# Redesigning a nanobody against a Prevotella YD repeat-containing protein

The target is a YD repeat-containing protein from an unclassified Prevotella, possibly just one domain of it.

Target sequence: MRKVVFSILLLMSLSANAQQRQISYVETSSSGSWYHVYDTNGKKITTLAQQSVGELIGWSAEIIVTKSGSWYKILDPQGKTLKTMSEQTLGTVISVSGNTFTSRSGNWISIYDKTGRKISSRPAN

The site spans strand residues W34, T46 to A49, W71, K73, G79 and T81 to T84, helical residues Q51 to V53 and Q88, and loop residue Q78.

Starting nanobody: QVQLQESGGGLVQAGGSLRLSCAVSGIIFPIYDTYWYRQAPGKQRELVAIITGGGSTDYADSAKGRFTISRDNTKNTVYLQMDNLKPEDTAVYYCNAQDRVSLYWGQGTQVTVSS

Modelled complex:
């Protein structure tokens, strides 16, 4: 019984160390100038300046999407830029979920991974 | 004090090439995303190319296939190689560096492409 408990705790520890910190919520400061990013334990992961990253569009547990001018940024939970993509390519980002985001361009709905690769598309209803 | 200094602009004939440089000091250069913007007379400033701290690149449609952004972390310098230049590439080119909280601009370098 002691060996089984130790093995389970070790496996859970190794699994936890392999996962990135996940976003619980993003708090916009009262002035709108700052985005404070919190993990699922309520600890601050990082702070983003609106002046630098742009307007907050949305987030998931895994990524943050912002927009500055005609360019979207896809950020990791630490605020590191994973990809930028033009509004001309994407249209309007309408949803952020998991490691993907969804955009609408004309009559098309497309899903992209966090590296900007299109993984599916379909006609809008 | 943070300084971004562009160089390598000038006058070139259409079809020619130029290499722009942006030397950066006063920041921890490898963690910053670096950008080239340009502004032609009477037009809005537009993004031309980006290289992230992690090395991922992206380009405006007008630059794809002709321009290449790169960086040298040992020299704290970002480059824009511009090939097959066209008169419509004539603009002031600006270097920009950003991280999650800070944003810095260079003062610009003129590129003029004659027909």
């Amino acid at each position: 019984m002691r060996k089984v408990v130790f093995s389970i705790l070790l496996l859970m520890s190794l699994s936890a160390n392999a996962q990135q910190r996940q976003i619980s919520y993003v708090e916009t400061s009262s002035s709108g100038s700052w985005y404070h990013v919190y993990d699922t334990n309520g600890k601050k992961i990082t702070t983003l300046a609106q002046q630098s990253v742009g307007e907050l569009i949305g987030w998931s547990a895994e990524i943050i999407v912002t927009k500055s001018g005609s360019w979207y940024k896809i950020l990791d939970p630490q605020g590191k830029t994973l990809k930028t993509m033009s509004e001309q390519t994407l249209g309007t980002v309408i949803s952020v979920s998991g490691n993907t985001f969804t955009s609408r361009s004309g009559n098309w709905i497309s899903i992209y991974d966090k590296t900007g690769r299109k993984i599916s598309s379909r006609p809008a209803n | 004090q943070v300084q971004l200094q562009e160089s390598g602009g000038g006058l070139v004939q259409a079809g020619g090439s130029l290499r722009l440089s942006c030397a950066v000091s006063g920041i921890i250069f490898p963690i910053y995303d670096t950008y080239w913007y340009r502004q032609a007379p009477g037009k809005q400033r537009e993004l031309v190319a980006i290289i992230t701290g992690g090395g991922s690149t992206d380009y405006a449609d007008s630059a794809k296939g002709r321009f290449t952004i790169s960086r040298d972390n040992t020299k704290n310098t970002v480059y824009l190689q511009m090939d097959n230049l066209k008169p419509e590439d004539t603009a002031v080119y600006y270097c920009n560096a950003q991280d999650r909280v800070s944003l810095y601009w260079g003062q610009g370098t003129q590129v003029t492409v004659s027909s």

Numbering is sequential along each chain, without an antibody scheme, and every swap is in the binder. All structures and binding outcomes here are computer predictions, not measurements.

## Round 1: R to M at position 100, S to P at position 102

Q: How do these CDR3 swaps affect the starting design?

A: The modelled interface deteriorates sharply, leaving no reliable pose. Binder R100 had hydrogen-bonded to target T46 and the backbones of T47 and A49, while resting against L48. Binder S102 had bonded to target S52 through its backbone. Methionine lacks arginine's polar tip and proline restricts the backbone, so either could be responsible.

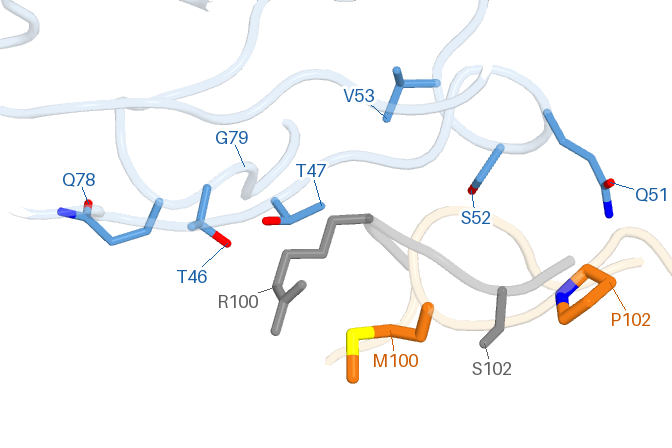
R to M at position 100 and S to P at position 102, overlaid on the earlier pose near target T46, T47 and S52, with old side chains gray, new ones orange and target residues blue. These views use one predicted model apiece and draw its polar contacts as dashes; the text counts only contacts that most of the models share.

## Round 2: D to W at position 58, L to E at position 103

Q: What follows from added bulk in CDR2 and added charge in CDR3?

A: A large deterioration follows, with no dependable placement. Binder D58 only grazed target W71 and K83 to M85, and binder L103 only grazed target Q51 and S52. Such faint contacts leave the loss unexplained.

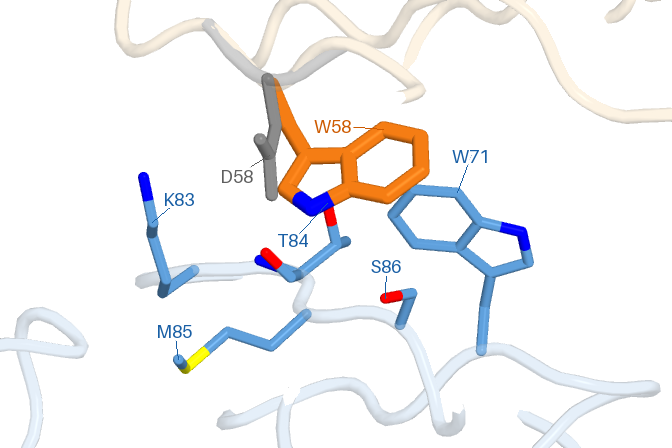
D to W at position 58, overlaid on the earlier pose near target W71, K83 and T84.

## Round 3: S to R at position 56, S to G at position 102

Q: What happens when these two serines change?

A: The modelled interface deteriorates badly, and the pose becomes uncertain. Binder S56 brushed target L82 and K83, so arginine there might meet repulsion from the lysine. Glycine might also loosen the binder backbone that bonded to target S52.

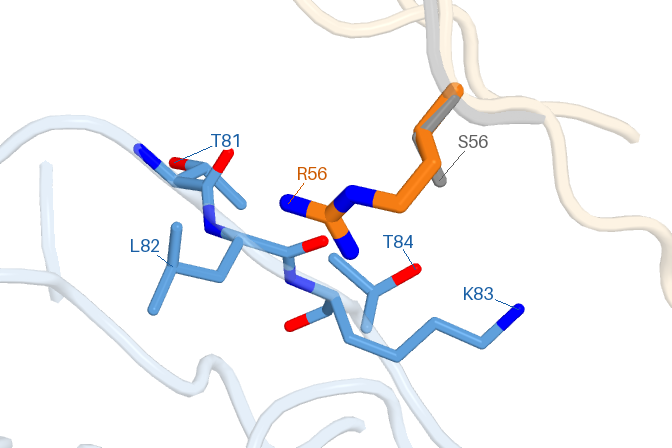
S to R at position 56, overlaid on the earlier pose near target L82 and K83.

## Round 4: V to L at position 101, S to F at position 102

Q: How do larger hydrophobic residues fare in CDR3?

A: They improve the modelled interface. Binder V101 lay against target W34, whereas L101 lies against T47. Binder F102 keeps the backbone hydrogen bond to target S52, and binder R100 gains contact with target G79. The loop may sit more snugly, though neither swap can be credited alone. Both carry forward into the best design so far.

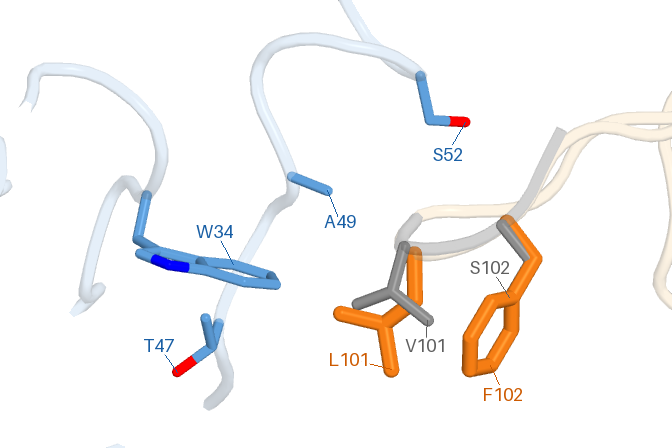
V to L at position 101 and S to F at position 102, near target W34, T47 and S52.

## Round 5: D to E at position 33, T to S at position 52, L to F at position 101

Q: What do three chemically modest swaps do?

A: The modelled interface deteriorates severely, without a trustworthy pose. Binder D33 and T52 both pressed against target T81, with D33 also hydrogen-bonding to it. Lengthening one and trimming the other may spoil that fit, or phenylalanine may crowd target T47.

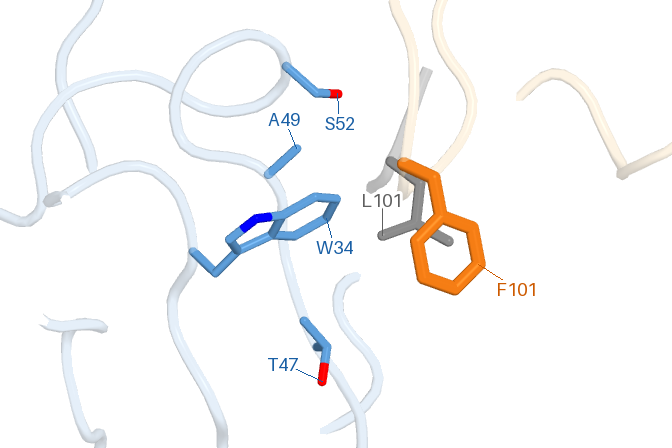
L to F at position 101, near target W34 and T47.

## Round 6: L to V at position 101, F to V at position 102

Q: How does a pair of valines compare with the best design so far?

A: It brings a steep deterioration. Binder V101 trades target T47 for W34 again, and V102 loses the backbone bond to target S52. Since the starting design also has V101, suspicion falls on V102, whose branching near the backbone may distort the loop.

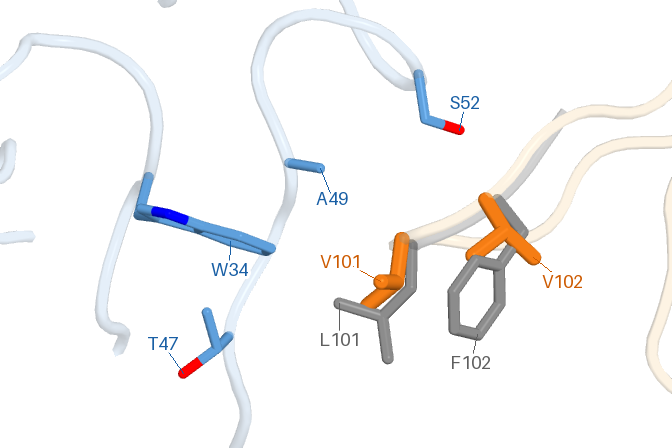
Valines swapped in at positions 101 and 102, near target W34, T47 and S52.

## Round 7: Y to D at position 32, L to V at position 101

Q: What if that valine comes with a CDR1 swap?

A: The modelled interface deteriorates greatly, and no clear pose emerges. Binder L101 had leaned on target T47, but binder Y32 had no stable target contact. The tyrosine might support its own loop, though the contacts cannot show this.

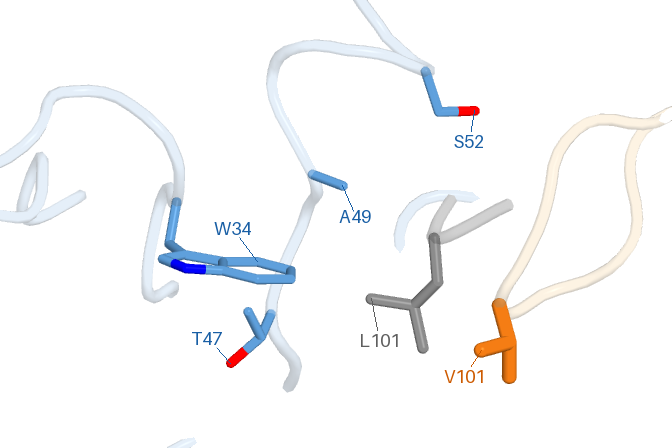
L to V at position 101, overlaid on the earlier pose near target W34 and T47.

## Round 8: I to L at position 50, R to V at position 100

Q: How do these aliphatic replacements fare?

A: The deterioration is large, and the binder cannot be placed reliably. Binder I50 rested on target T84, and leucine reshapes that contact. Valine lacks the reach and side-chain hydrogen bonding of binder R100 around target T46 and T47, making it the likelier cause.

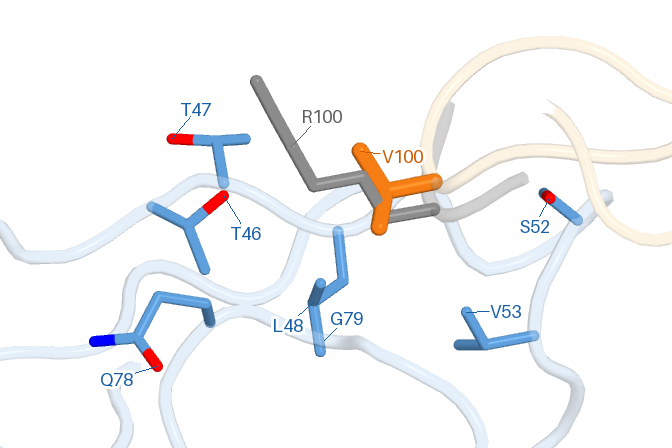
R to V at position 100, near target T46, T47 and L48.

## Round 9: D to I at position 33, D to S at position 58, F to Q at position 102

Q: What comes of one swap in each CDR?

A: The modelled interface deteriorates heavily, with no convincing pose. Isoleucine cannot reproduce binder D33's side-chain bonding to target T81. Binder D58 had settled against target W71 and T84, where serine offers less surface. Whether binder Q102 could keep the bond to target S52 is unknown.

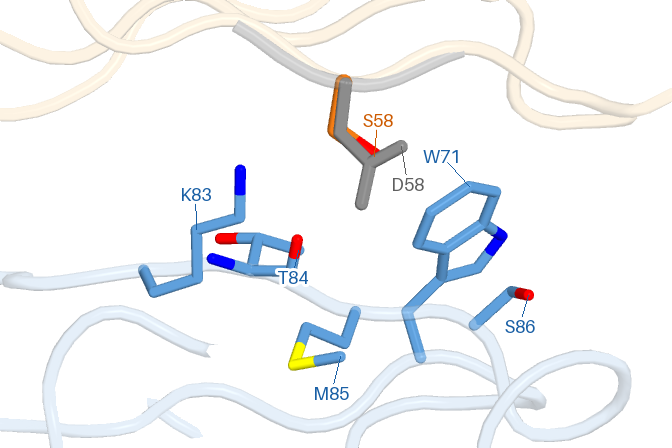
D to S at position 58, overlaid on the earlier pose near target W71 and T84.

## Round 10: Y to F at position 35, L to F at position 101

Q: What do phenylalanines in CDR1 and CDR3 do?

A: They cause a major deterioration and leave the pose unresolved. Binder Y35 hydrogen-bonded to target K73, and phenylalanine lacks its hydroxyl. Binder F101 also puts a rigid ring where leucine met target T47. Either could matter.

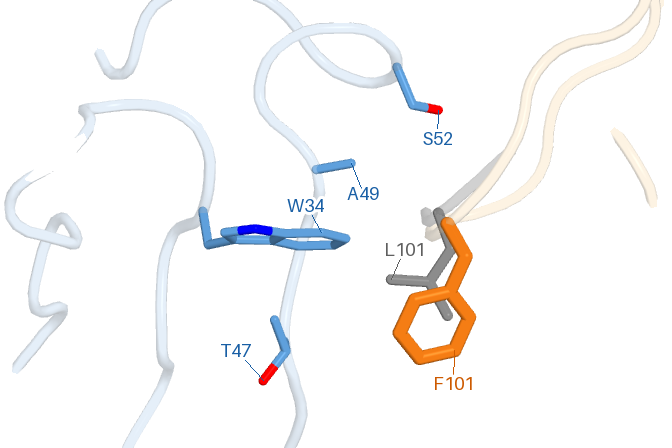
L to F at position 101, near target T47 and A49.

## Round 11: D to F at position 99, R to K at position 100

Q: How does CDR3 respond to these neighbouring swaps?

A: The modelled interface deteriorates sharply, lacking any dependable pose. Binder D99 bonded to target S52 through its backbone, which a bulky ring might displace. Lysine keeps binder R100's charge but offers fewer hydrogen-bonding options near target T46 and T47.

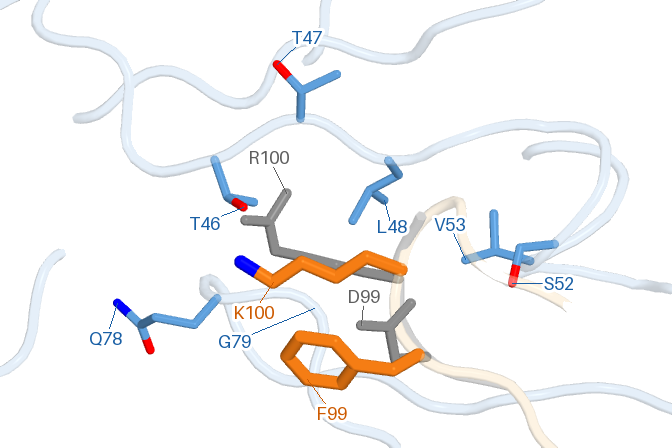
D to F at position 99 and R to K at position 100, overlaid on the earlier pose near target T46 and S52.

## Round 12: Y to R at position 59, L to N at position 101

Q: What is the effect of more polar side chains here?

A: A severe deterioration results, and the placement is uncertain. Binder Y59 hardly reached target W71, while binder L101 lay on target T47. Asparagine may suit that nonpolar contact poorly, but the arginine's share is unknown.

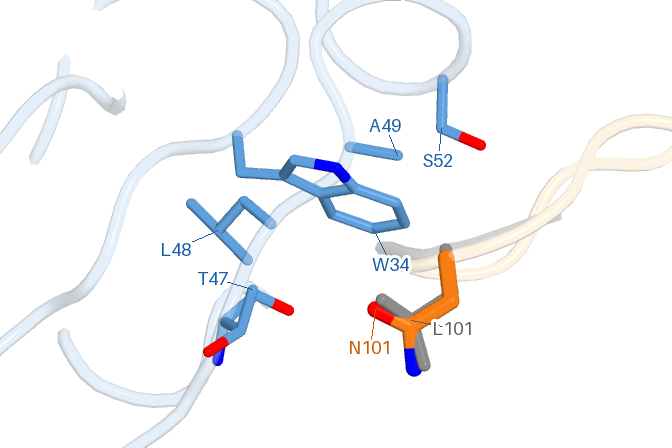
L to N at position 101, near target W34 and T47.

## Round 13: D to Y at position 33, D to L at position 99

Q: What happens when these two aspartates are replaced?

A: The modelled interface deteriorates badly, with no credible pose. Binder D33 bonded to target T81, and binder D99 to target S52. Tyrosine may be too large beside T81, and losing two negative charges could weaken predicted attraction to this lysine-bearing surface.

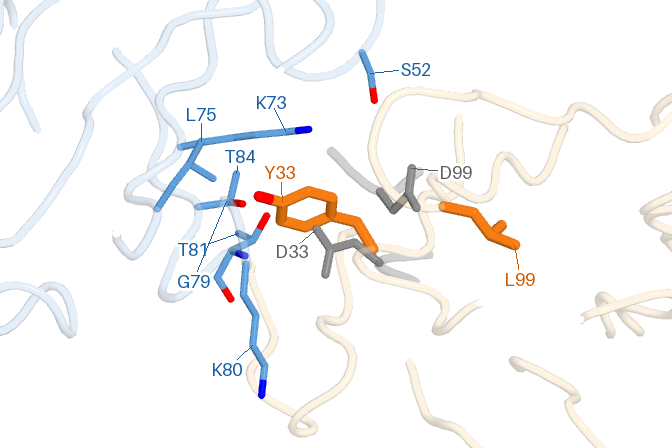
D to Y at position 33 and D to L at position 99, overlaid on the earlier pose near target S52, K73 and T81.

## Round 14: D to G at position 33, R to G at position 100

Q: How does the design fare with two glycines?

A: Its modelled interface deteriorates greatly and has no settled pose. The swaps delete the binder side chains that engaged target T81 and target T46 to L48. They also add flexibility, which may compound the loss.

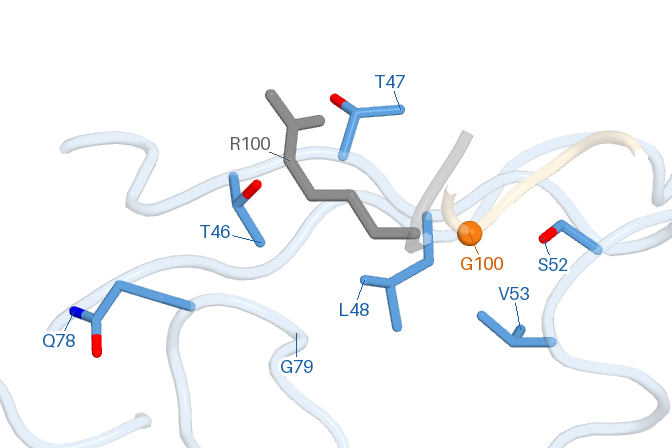
R to G at position 100, overlaid on the earlier pose near target T46, T47 and L48.

## Round 15: T to M at position 34, I to T at position 50

Q: What do these CDR1 and CDR2 swaps bring?

A: The modelled interface improves. Binder position 34 has no lasting target contact before or after, and binder T50 rests on target T84 just as I50 did. The contacts do not explain the gain, although methionine might fill the nanobody's core better. The best design so far now includes both swaps.

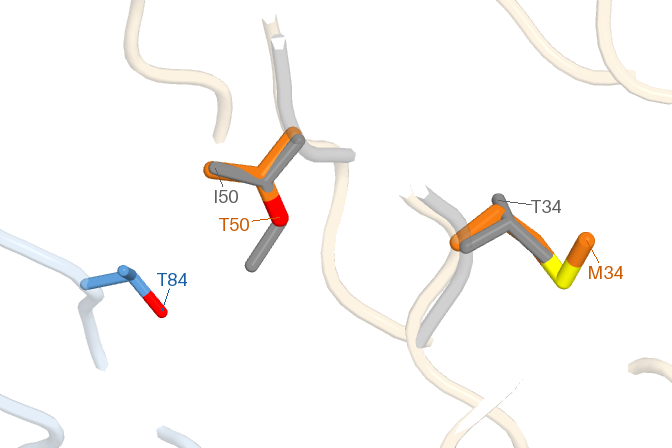
T to M at position 34 and I to T at position 50, with target T84.

## Round 16: Q to M at position 98, F to G at position 102

Q: How does this CDR3 pair compare?

A: It produces a large deterioration. Binder M98 touches target S52 and K73 but loses Q98's hydrogen bond to K73, and binder G102 loses the backbone bond to S52. Elsewhere, binder D33 packs less against target T81, while binder D58 gains a salt bridge to target K83. The losses apparently outweigh that gain.

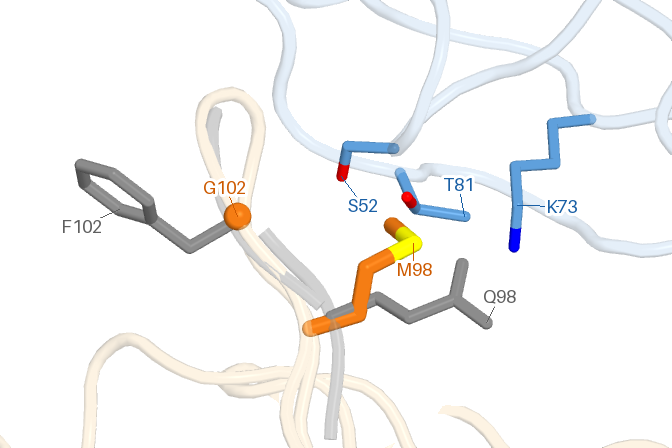
Q to M at position 98 and F to G at position 102, near target S52 and K73.

## Round 17: L to M at position 101, L to F at position 103

Q: What happens when these two leucines change?

A: The modelled interface deteriorates. In the best design so far, both only skim the target. Binder M101 now presses on target W34, T47 and L48, and binder F103 on target Q51 and S52. The added contact does not account for the decline, and shows that touching more need not help.

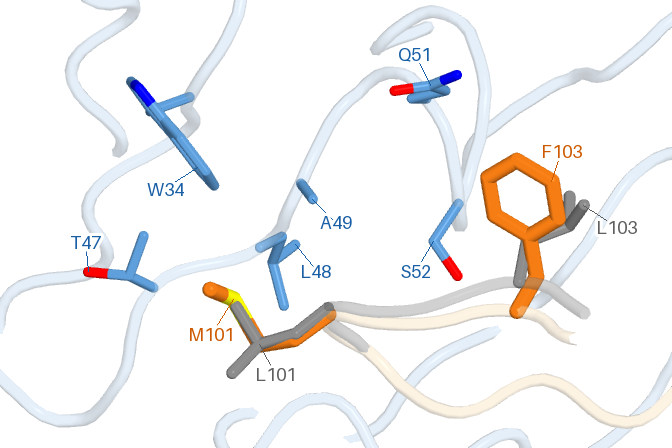
L to M at position 101 and L to F at position 103, near target W34, T47 and Q51.

## Round 18: Y to F at position 35, R to K at position 100, L to S at position 101

Q: What is the combined effect of these swaps?

A: The result is a deterioration. Binder F35 loses the hydrogen bond to target K73. Binder K100 keeps arginine's contacts with target T46, L48, A49 and G79 but drops the bond to T47's backbone. Binder S101, like L101, makes only faint contact. The two missing bonds plausibly explain the decline.

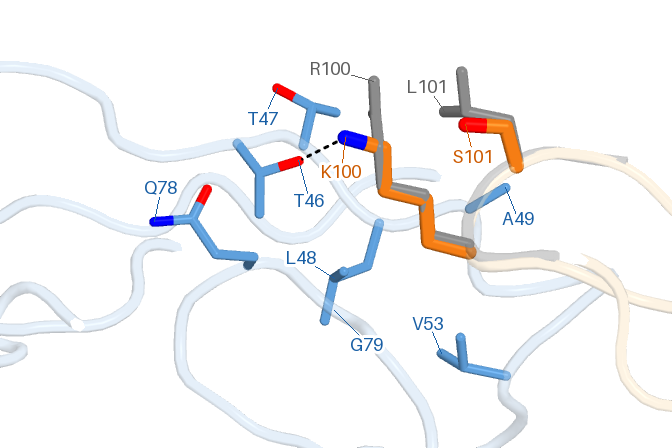
R to K at position 100 and L to S at position 101, near target T46, T47 and A49.

## Round 19: T to N at position 52, G to T at position 53, F to R at position 102

Q: How do these polar replacements fare?

A: The modelled interface improves, and all three carry forward. Binder T52 merely rested on target T81, whereas N52 hydrogen-bonds to the backbones of T81 and L82, a job an amide suits. Binder T53, like G53, makes no stable contact, and R102 preserves the backbone bond to target S52.

Binder D58 also gains packing and a salt bridge with target K83, plus a bond to T84's backbone. Binder D33 loses its packing on target T81, and binder T57 its backbone bond to target K83. The new CDR2 bonds may drive the gain, but no swap is isolated.

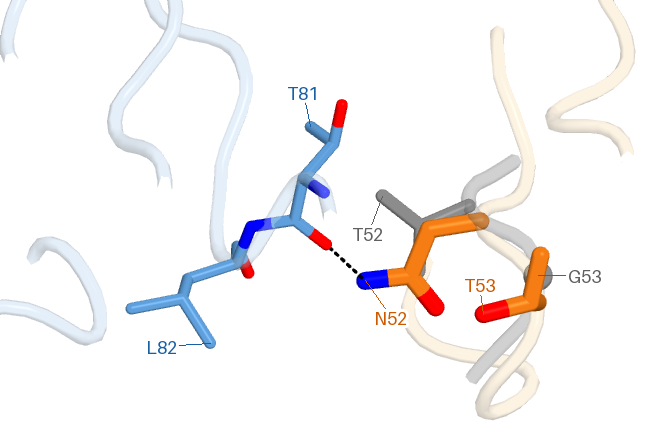
T to N at position 52 and G to T at position 53, near target T81 and L82.

## The resulting design

The best design overall combines rounds 4, 15 and 19. Its modelled interface is confidently predicted and greatly improved over the start.

Final nanobody: QVQLQESGGGLVQAGGSLRLSCAVSGIIFPIYDMYWYRQAPGKQRELVATINTGGSTDYADSAKGRFTISRDNTKNTVYLQMDNLKPEDTAVYYCNAQDRLRLYWGQGTQVTVSS

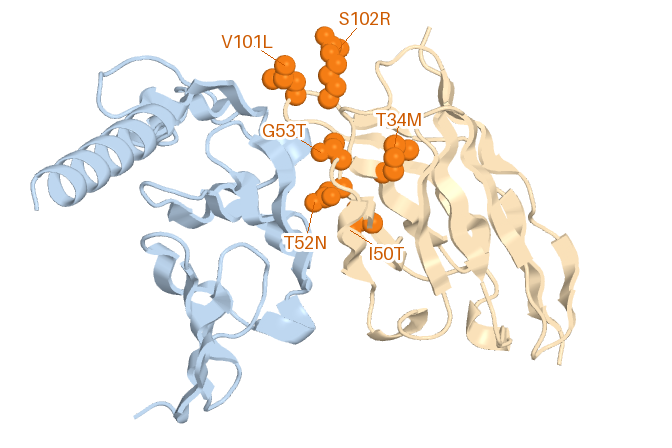
The whole final complex, with the target pale blue, the binder pale orange and side chains that differ from the start as orange spheres.

## What this target wants from a binder

The predictions favor a largely polar interface, though grouped swaps make single-position lessons tentative. In CDR3, they favor binder R100 along target T46 to A49, leucine at 101 beside target T47, and backbone bonds from 99 and 102 to target S52. Serine, phenylalanine and arginine at 102 all support that bond.

Target K73 takes hydrogen bonds from binder Y35 and Q98, and target T81 one from binder D33. In CDR2, the favored set is threonine at 50 against target T84, an amide at 52 for the T81 and L82 backbones, and an acid at 58 for K83. In the framework, binder L47 and A60 rest on target W71, and binder D61 bonds to target Q88.

The predictions argue against replacing binder D33 or R100, removing the polar partners of target K73, putting glycine, proline or valine at 102, and adding bulk merely to make more contact.